# A nanobody against the helix and strand surface of a zinc finger protein

A site that mixes greasy side chains with lysine and arginine poses a chemical problem: a binder must cover nonpolar surface while satisfying charged and hydrogen-bonding groups. Here that site spans helix and strand in a zinc finger/thioredoxin putative domain-containing protein from Gammaproteobacteria. All structures and changes in binding below are predictions, not measurements.

Target: MSNKRVMRWIGAGKSIATDPSVKVLCPVCQKVYLKVRDIPNENNPSEVERQMLCDKCGAFNVLRLTR

Starting nanobody: EVKLVESGGGLVQPGGSLRLSCAASGSTFIYLLMGWYRQTPGKQRDLVADIYLGGSTKYGDSVKGRFTISRDNTKNTVYLQMNSLKPEDTAVYYCYGLDSNFYFYWGQGTQVTVSS

Computed backbone of the complex, before any changes:
């Protein structure tokens, strides 16, 4: 049962890493789509943090992308 | 530095087979997911296949039944066995991986051309 949430986060991470505009349901609550925001790293400009947030249940995760 | 290195691409006749390999080096991190995407000029990217750490897989509809993804966790390597190849499978095939720290990596791509 807990393994399914982990698997949903992995799938969400892959989908959003490849296309930040894709609509992916929150892996935790499964009721709303994750909000996606890219935050550039000013101290390491080759790196971008792609934040994934659920506005309904507060679930949060961060992808790390390098150019 | 982590690198994903693809190999096995090339020119093949319709109905033929190829096996792509993608080796991840430079890391002791566990890969939660590895997979393949492909890009055809003038078209959107296609999901080819994903394989999760636990062994479950997902395939794009156009390759289901013809392609098989597998992984060797001892070598941090993912494979794509491509059978019954069609001209429509012509593309650059990109390996990718998502590691346990949620870093996402792309390979540089390998060309597959299916032509008589």
């Amino acid at each position: 049962m807990s393994n399914k949430r982990v698997m949903r986060w992995i799938g969400a991470g892959k989908s959003i890493a490849t296309d930040p505009s894709v609509k992916v349901l929150c892996p935790v609550c499964q009721k709303v789509y994750l909000k996606v925001r890219d935050i550039p790293n000013e101290n390491n400009p080759s790196e971008v943090e792609r934040q994934m947030l659920c506005d309904k249940c507060g679930a949060f995760n961060v992808l790390r992308l390098t150019r | 530095e982590v690198k994903l290195v693809e190999s096995g691409g090339g020119l093949v006749q319709p109905g033929g087979s190829l096996r792509l390999s993608c080796a991840a080096s430079g890391s002791t991190f566990i890969y939660l997911l590895m997979g393949w995407y492909r890009q055809t000029p003038g078209k959107q990217r296609d999901l080819v296949a994903d394989i999760y750490l636990g062994g479950s897989t997902k395939y794009g509809d156009s390759v289901k039944g013809r392609f098989t993804i597998s992984r060797d966790n001892t070598k941090n390597t993912v494979y794509l066995q491509m059978n019954s190849l069609k001209p429509e499978d012509t593309a650059v095939y990109y390996c990718y991986g998502l590691d346990s720290n949620f870093y996402f990596y792309w390979g540089q791509g390998t060309q597959v051309t299916v032509s008589s």

Numbering is sequential along each chain rather than by an antibody scheme. Mutations are always in the nanobody, and each mutant is compared with the current lead, initially the starting sequence.

## Tyr103Glu

Tyr103, in the CDR3 binding loop, packs against target Arg64. Glutamate here gives a large predicted loss, with no reliable binding pose. Although it could pair with arginine, it probably sacrifices useful ring packing and brings negative charge near target Glu47.

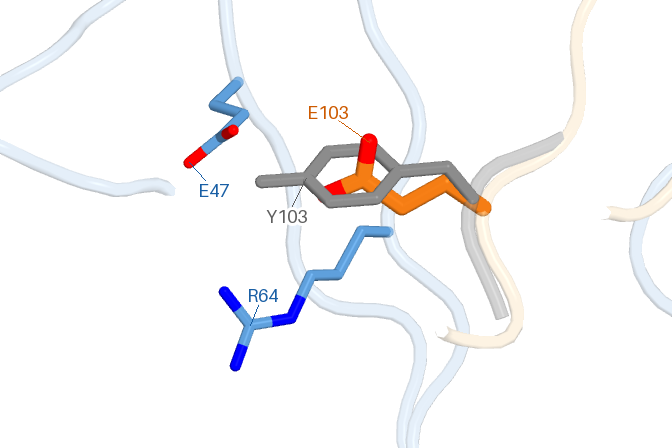
Tyr103Glu beside target Glu47 and Arg64, with the old side chain gray, the new one orange and target residues blue. In every panel, a dashed line is a polar contact in that particular model; the discussion ignores those that don't recur across predictions.

## Tyr52Phe, Tyr96Arg and Leu98Arg

Tyr52 in CDR2 touches target Met7 and Ile10; in CDR3, Tyr96 touches target Lys14 and Leu98 meets Ile10. Computed binding falls sharply, and placement becomes uncertain. Two added positive charges near a lysine and a nonpolar patch are plausible causes.

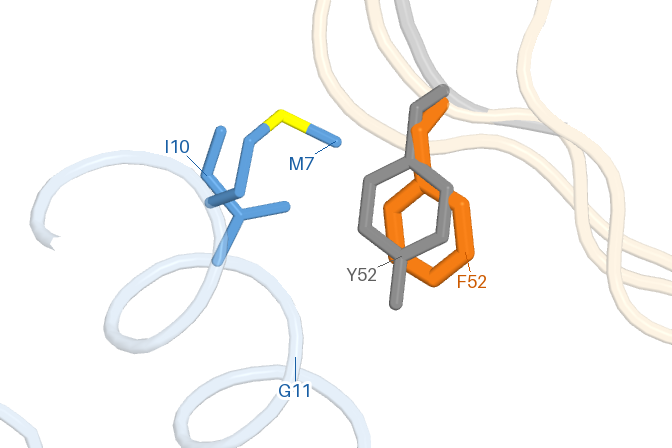
Tyr52Phe with target Met7, Ile10 and Gly11.

## Tyr52Glu

This mutation alone replaces the ring lying on target Met7 and Ile10. The predicted effect is strongly negative, and no convincing complex emerges. These hydrocarbon-rich neighbors presumably cannot compensate a carboxylate for lost water.

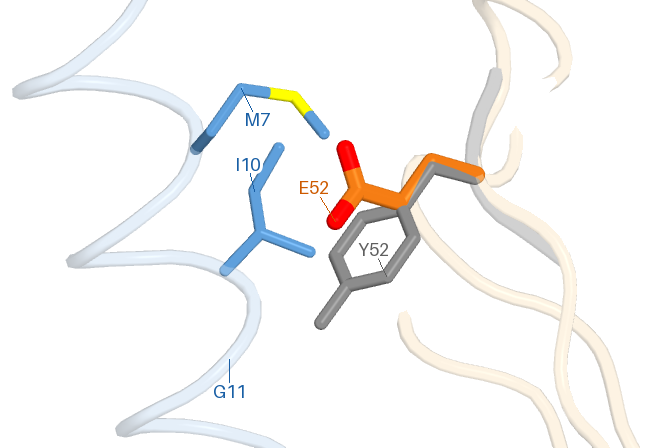
Tyr52Glu with target Met7, Ile10 and Gly11.

## Leu32Val

Leu32 in CDR1 rests on target Ile10. The mutant is less likely to bind, by the model. Valine still touches Ile10, but binder Phe104 loses contact with target Lys14, suggesting that the shorter side chain subtly alters the fit. The starting sequence remains the current lead.

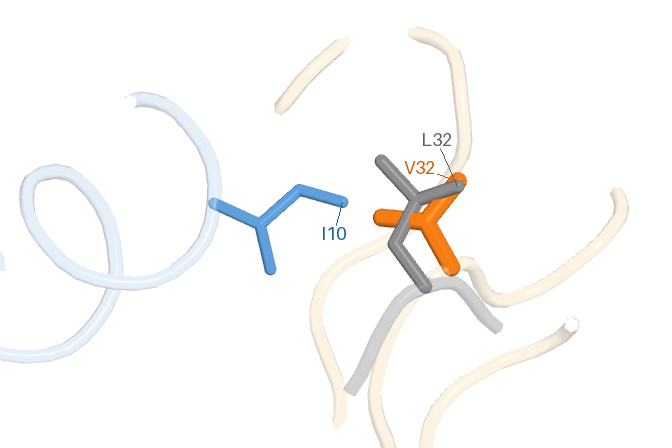
Leu32Val with target Ile10.

## Ser56Val, Phe102Trp and Tyr103Phe

Ser56 in CDR2 grazes target Met7. Phe102 in CDR3 contacts target Met52, Asn61 and Leu63, while Tyr103 lies on Arg64. Computed binding goes up, and this mutant becomes the current lead.

Val56 now packs on Met7. Trp102 trades Met52 for target Trp9 and Ile10, keeping its other contacts and its backbone hydrogen bond to Arg64. Phe103 adds target Glu47. Broader packing may explain the gain, though no single mutation can be credited.

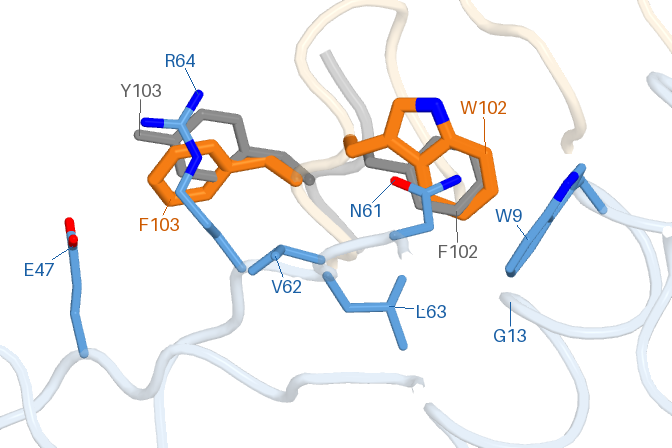
Phe102Trp and Tyr103Phe with target Trp9, Glu47, Asn61, Leu63 and Arg64.

## Leu33Ile and Leu98Arg

Leu33 in CDR1 touches target Ile10 and Lys14, and Leu98 also touches Ile10. The pair is predicted to impair binding severely. The nanobody adopts a different pose, with neither new residue in steady contact. Arginine may suit this patch poorly, but the two effects are not separated.

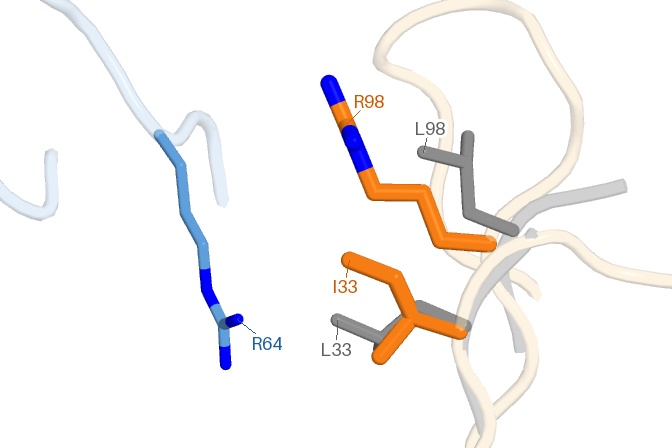
Leu33Ile and Leu98Arg with target Arg64.

## Trp102Leu

Trp102 spans target Trp9, Ile10, Asn61 and Leu63. Leucine brings a large predicted loss and no dependable pose. Being nonpolar seems insufficient here: bridging helix and strand probably takes a broad ring.

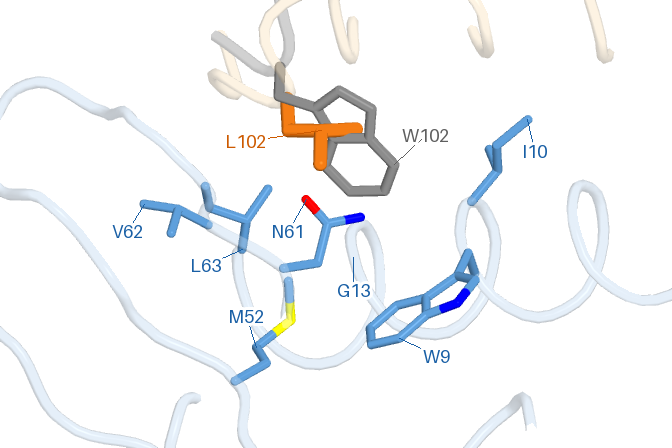
Trp102Leu with target Trp9, Ile10, Asn61 and Leu63.

## Tyr52His and Tyr96His

Tyr52 covers target Met7 and Ile10, and Tyr96 lies against Lys14. With both mutated, binding is far less likely by the model, which cannot settle on an arrangement. Smaller, more polar rings may cover these surfaces inadequately.

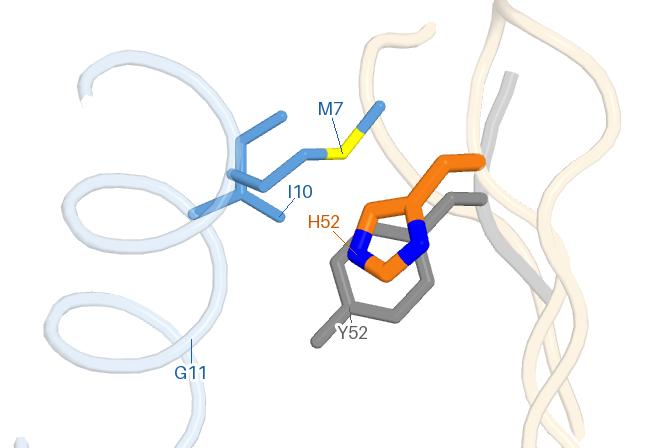
Tyr52His with target Met7, Ile10 and Gly11.

## Leu33Glu, Tyr52Val and Phe104Leu

Leu33 and Tyr52 share target Ile10, while Phe104 in CDR3 packs against target Lys14, Ala17 and Thr18. Computed binding drops steeply, leaving the pose unresolved. Removing two rings and putting a charge beside Ile10 could each contribute.

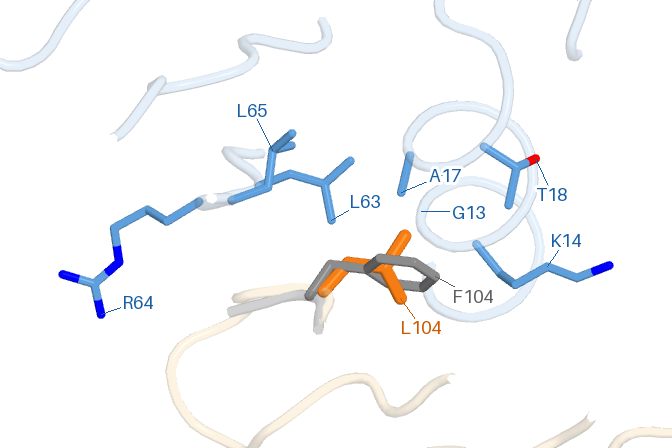
Phe104Leu with target Lys14, Ala17 and Thr18.

## Leu33Pro and Tyr52Ile

Leu33 contacts target Ile10 and Lys14; Tyr52 contacts Met7 and Ile10. The predicted loss is large, with no trustworthy pose. Proline may distort the CDR1 backbone, and isoleucine lacks tyrosine's flat face.

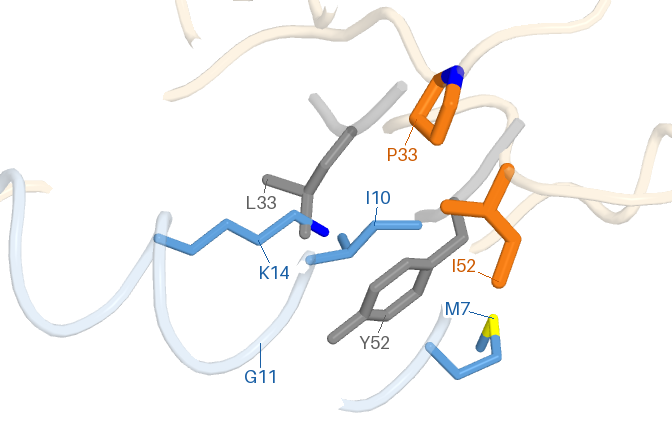
Leu33Pro and Tyr52Ile with target Met7, Ile10 and Lys14.

## Tyr31Phe and Phe103Trp

Tyr31 in CDR1 has no lasting target contact, whereas Phe103 packs on target Glu47 and Arg64. The predicted effect is positive, making this the current lead. Trp103 keeps both partners and reaches target Leu65, while Phe31 still makes no steady contact. The larger ring is the likelier cause, though it is not tested alone.

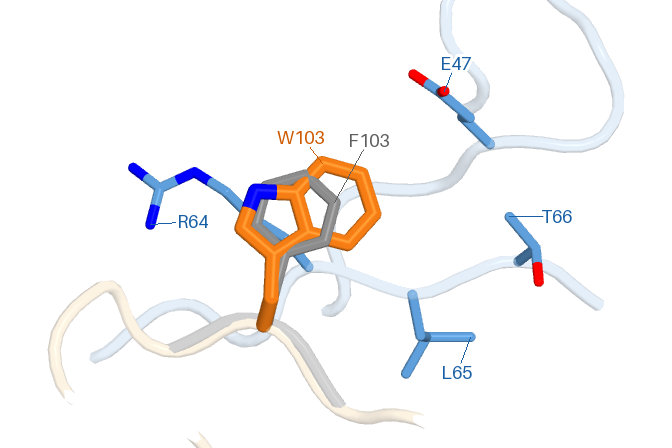
Phe103Trp with target Glu47, Arg64 and Leu65.

## Leu33Phe, Tyr96Met and Trp103Leu

Leu33 and Tyr96 both meet target Lys14, and Trp103 covers target Glu47, Arg64 and Leu65. This combination is predicted to impair binding greatly, and no firm pose results. Crowding at position 33 or the loss of either ring could be responsible.

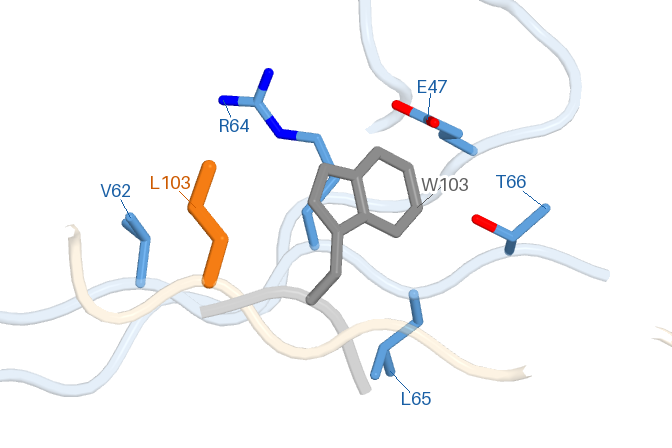
Trp103Leu with target Glu47, Arg64 and Leu65.

## Leu32Thr and Tyr96Thr

Leu32 touches target Ile10, and Tyr96 touches Lys14. The result is a large predicted loss. Thr32 retains its contact, but Thr96 makes none consistently, and binder Trp102 loses Ile10. Framework Tyr37 gains packing and a hydrogen bond with Lys14, apparently too little to offset the reduced coverage.

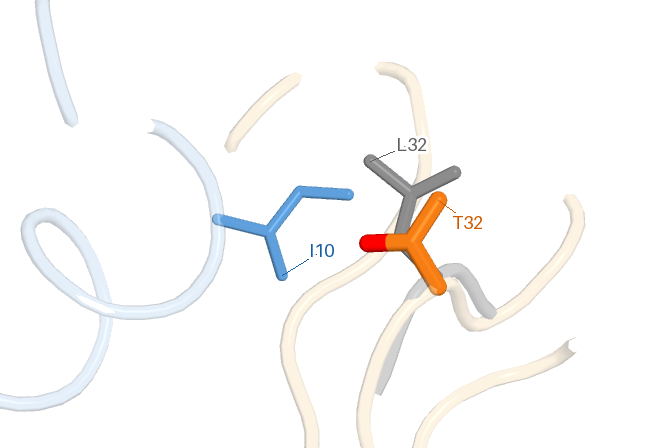
Leu32Thr with target Ile10.

## Tyr96Asp and Trp102Ser

Tyr96 lies along target Lys14; Trp102 contacts target Trp9, Ile10, Gly13, Asn61 and Leu63. Computed binding goes far down. Yet Asp96 forms a salt bridge with Lys14, and Ser102 hydrogen-bonds to the backbone of target Val62 while keeping the backbone bond to Arg64. These new polar links probably cannot repay the lost aromatic packing.

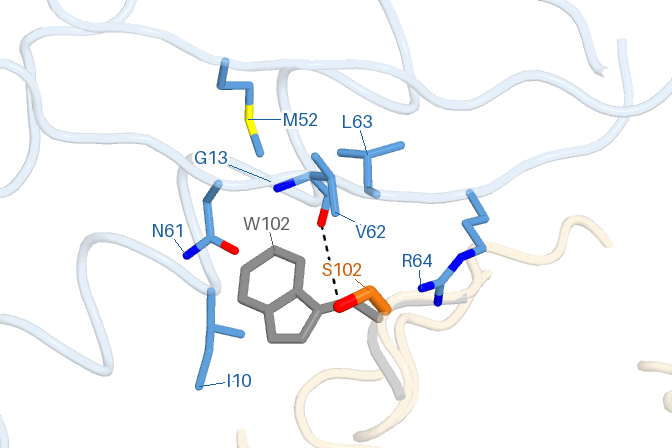
Trp102Ser with target Ile10, Gly13, Asn61, Val62 and Leu63.

## Leu33Ile

Leu33, against target Ile10 and Lys14, now changes alone. There is a predicted gain, and the mutant becomes the current lead. Ile33 keeps both contacts. Binder Tyr37 gains packing and a hydrogen bond with Lys14, while Leu98 and Trp102 lose Ile10.

Shifting the side chain's branch point may improve the fit around the lysine, although the contacts alone do not explain the gain. The result also points to Leu98Arg as the problem in the earlier pairing.

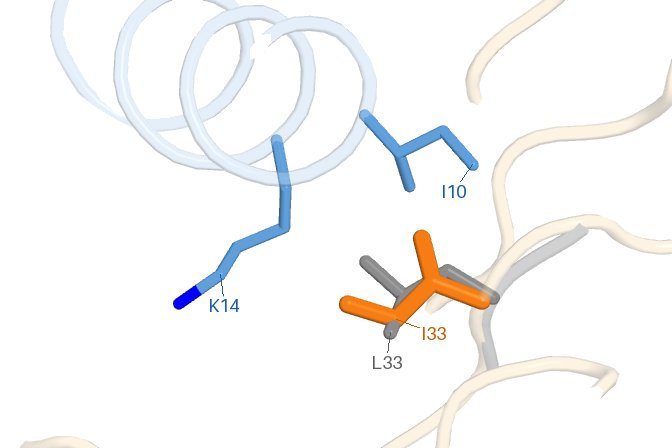
Leu33Ile with target Ile10 and Lys14.

## Trp102Thr, Trp103Thr and Phe104Leu

These consecutive CDR3 rings cover target residues including Trp9, Leu63, Arg64 and Ala17. The predicted effect is heavily negative, with no credible pose. Smaller residues could still make backbone hydrogen bonds, so lost side-chain packing is the likely cause.

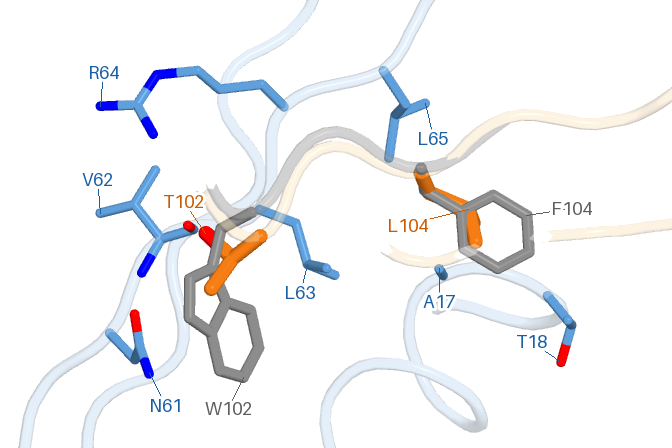
Trp102Thr and Phe104Leu with target Ala17, Thr18, Asn61, Leu63 and Arg64.

## Asp50Tyr

Asp50 in CDR2 forms a salt bridge with target Lys14. Tyrosine makes binding much less likely, by the model, and leaves the orientation uncertain. It removes the lysine's charge partner and may also crowd the site.

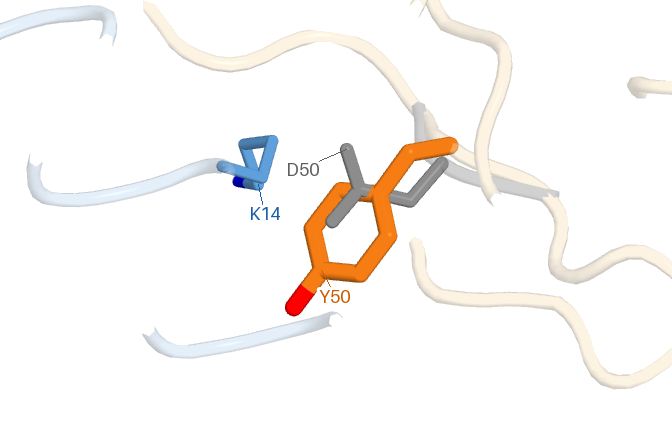
Asp50Tyr with target Lys14.

## Ile33Gln, Asn101Asp and Phe104Val

Ile33 touches target Ile10 and Lys14, the backbone of Asn101 in CDR3 hydrogen-bonds to target Arg64, and Phe104 covers Lys14, Ala17 and Thr18. Computed binding declines sharply, without a well-defined complex. Poorer helix packing is plausible, but the three effects cannot be separated.

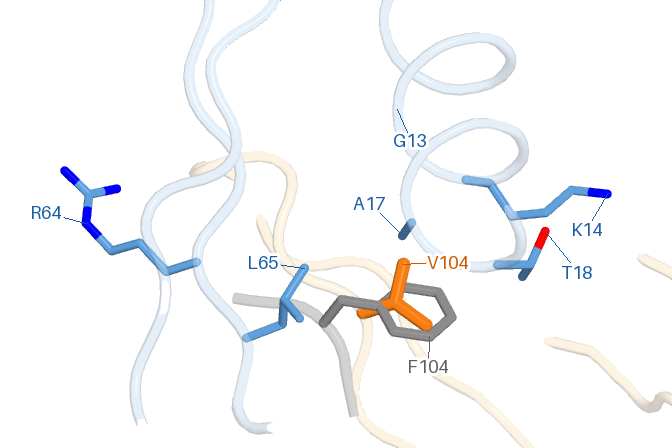
Phe104Val with target Lys14, Ala17 and Thr18.

## What this target asks of a binder

The best design carries Tyr31Phe, Leu33Ile, Ser56Val, Phe102Trp and Tyr103Trp. It has a confidently modelled interface and a large predicted gain over the start.

Final nanobody: EVKLVESGGGLVQPGGSLRLSCAASGSTFIFLIMGWYRQTPGKQRDLVADIYLGGVTKYGDSVKGRFTISRDNTKNTVYLQMNSLKPEDTAVYYCYGLDSNWWFYWGQGTQVTVSS

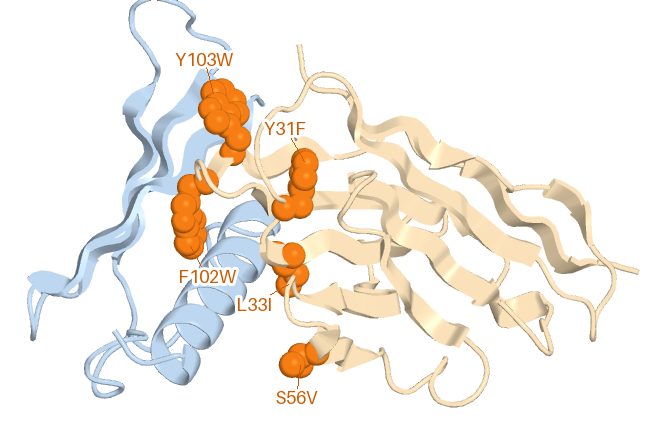
The final complex, with the target pale blue, the nanobody pale orange and side chains that differ from the start as orange spheres.

The predictions favor broad aromatic side chains at binder positions 102 and 103. Trp102 bridges the target's helix and strand, Trp103 lies along Arg64, and backbone hydrogen bonds from positions 102 and 104 hold CDR3 to that arginine's backbone.

Over target Met7 and Ile10, they favor largely nonpolar coverage from binder Leu32, Ile33, Tyr52 and Val56. Target Lys14 is best served by a charge partner, binder Asp50, with a hydrogen bond from Tyr37 and packing from Tyr96 and Phe104. The case for those last two rings rests only on combined mutations.

By the model, the things to avoid are shrinking the interface rings or Leu32, placing glutamate at 52 or 103, replacing Asp50 with a bulky neutral residue, and probably arginine at 98.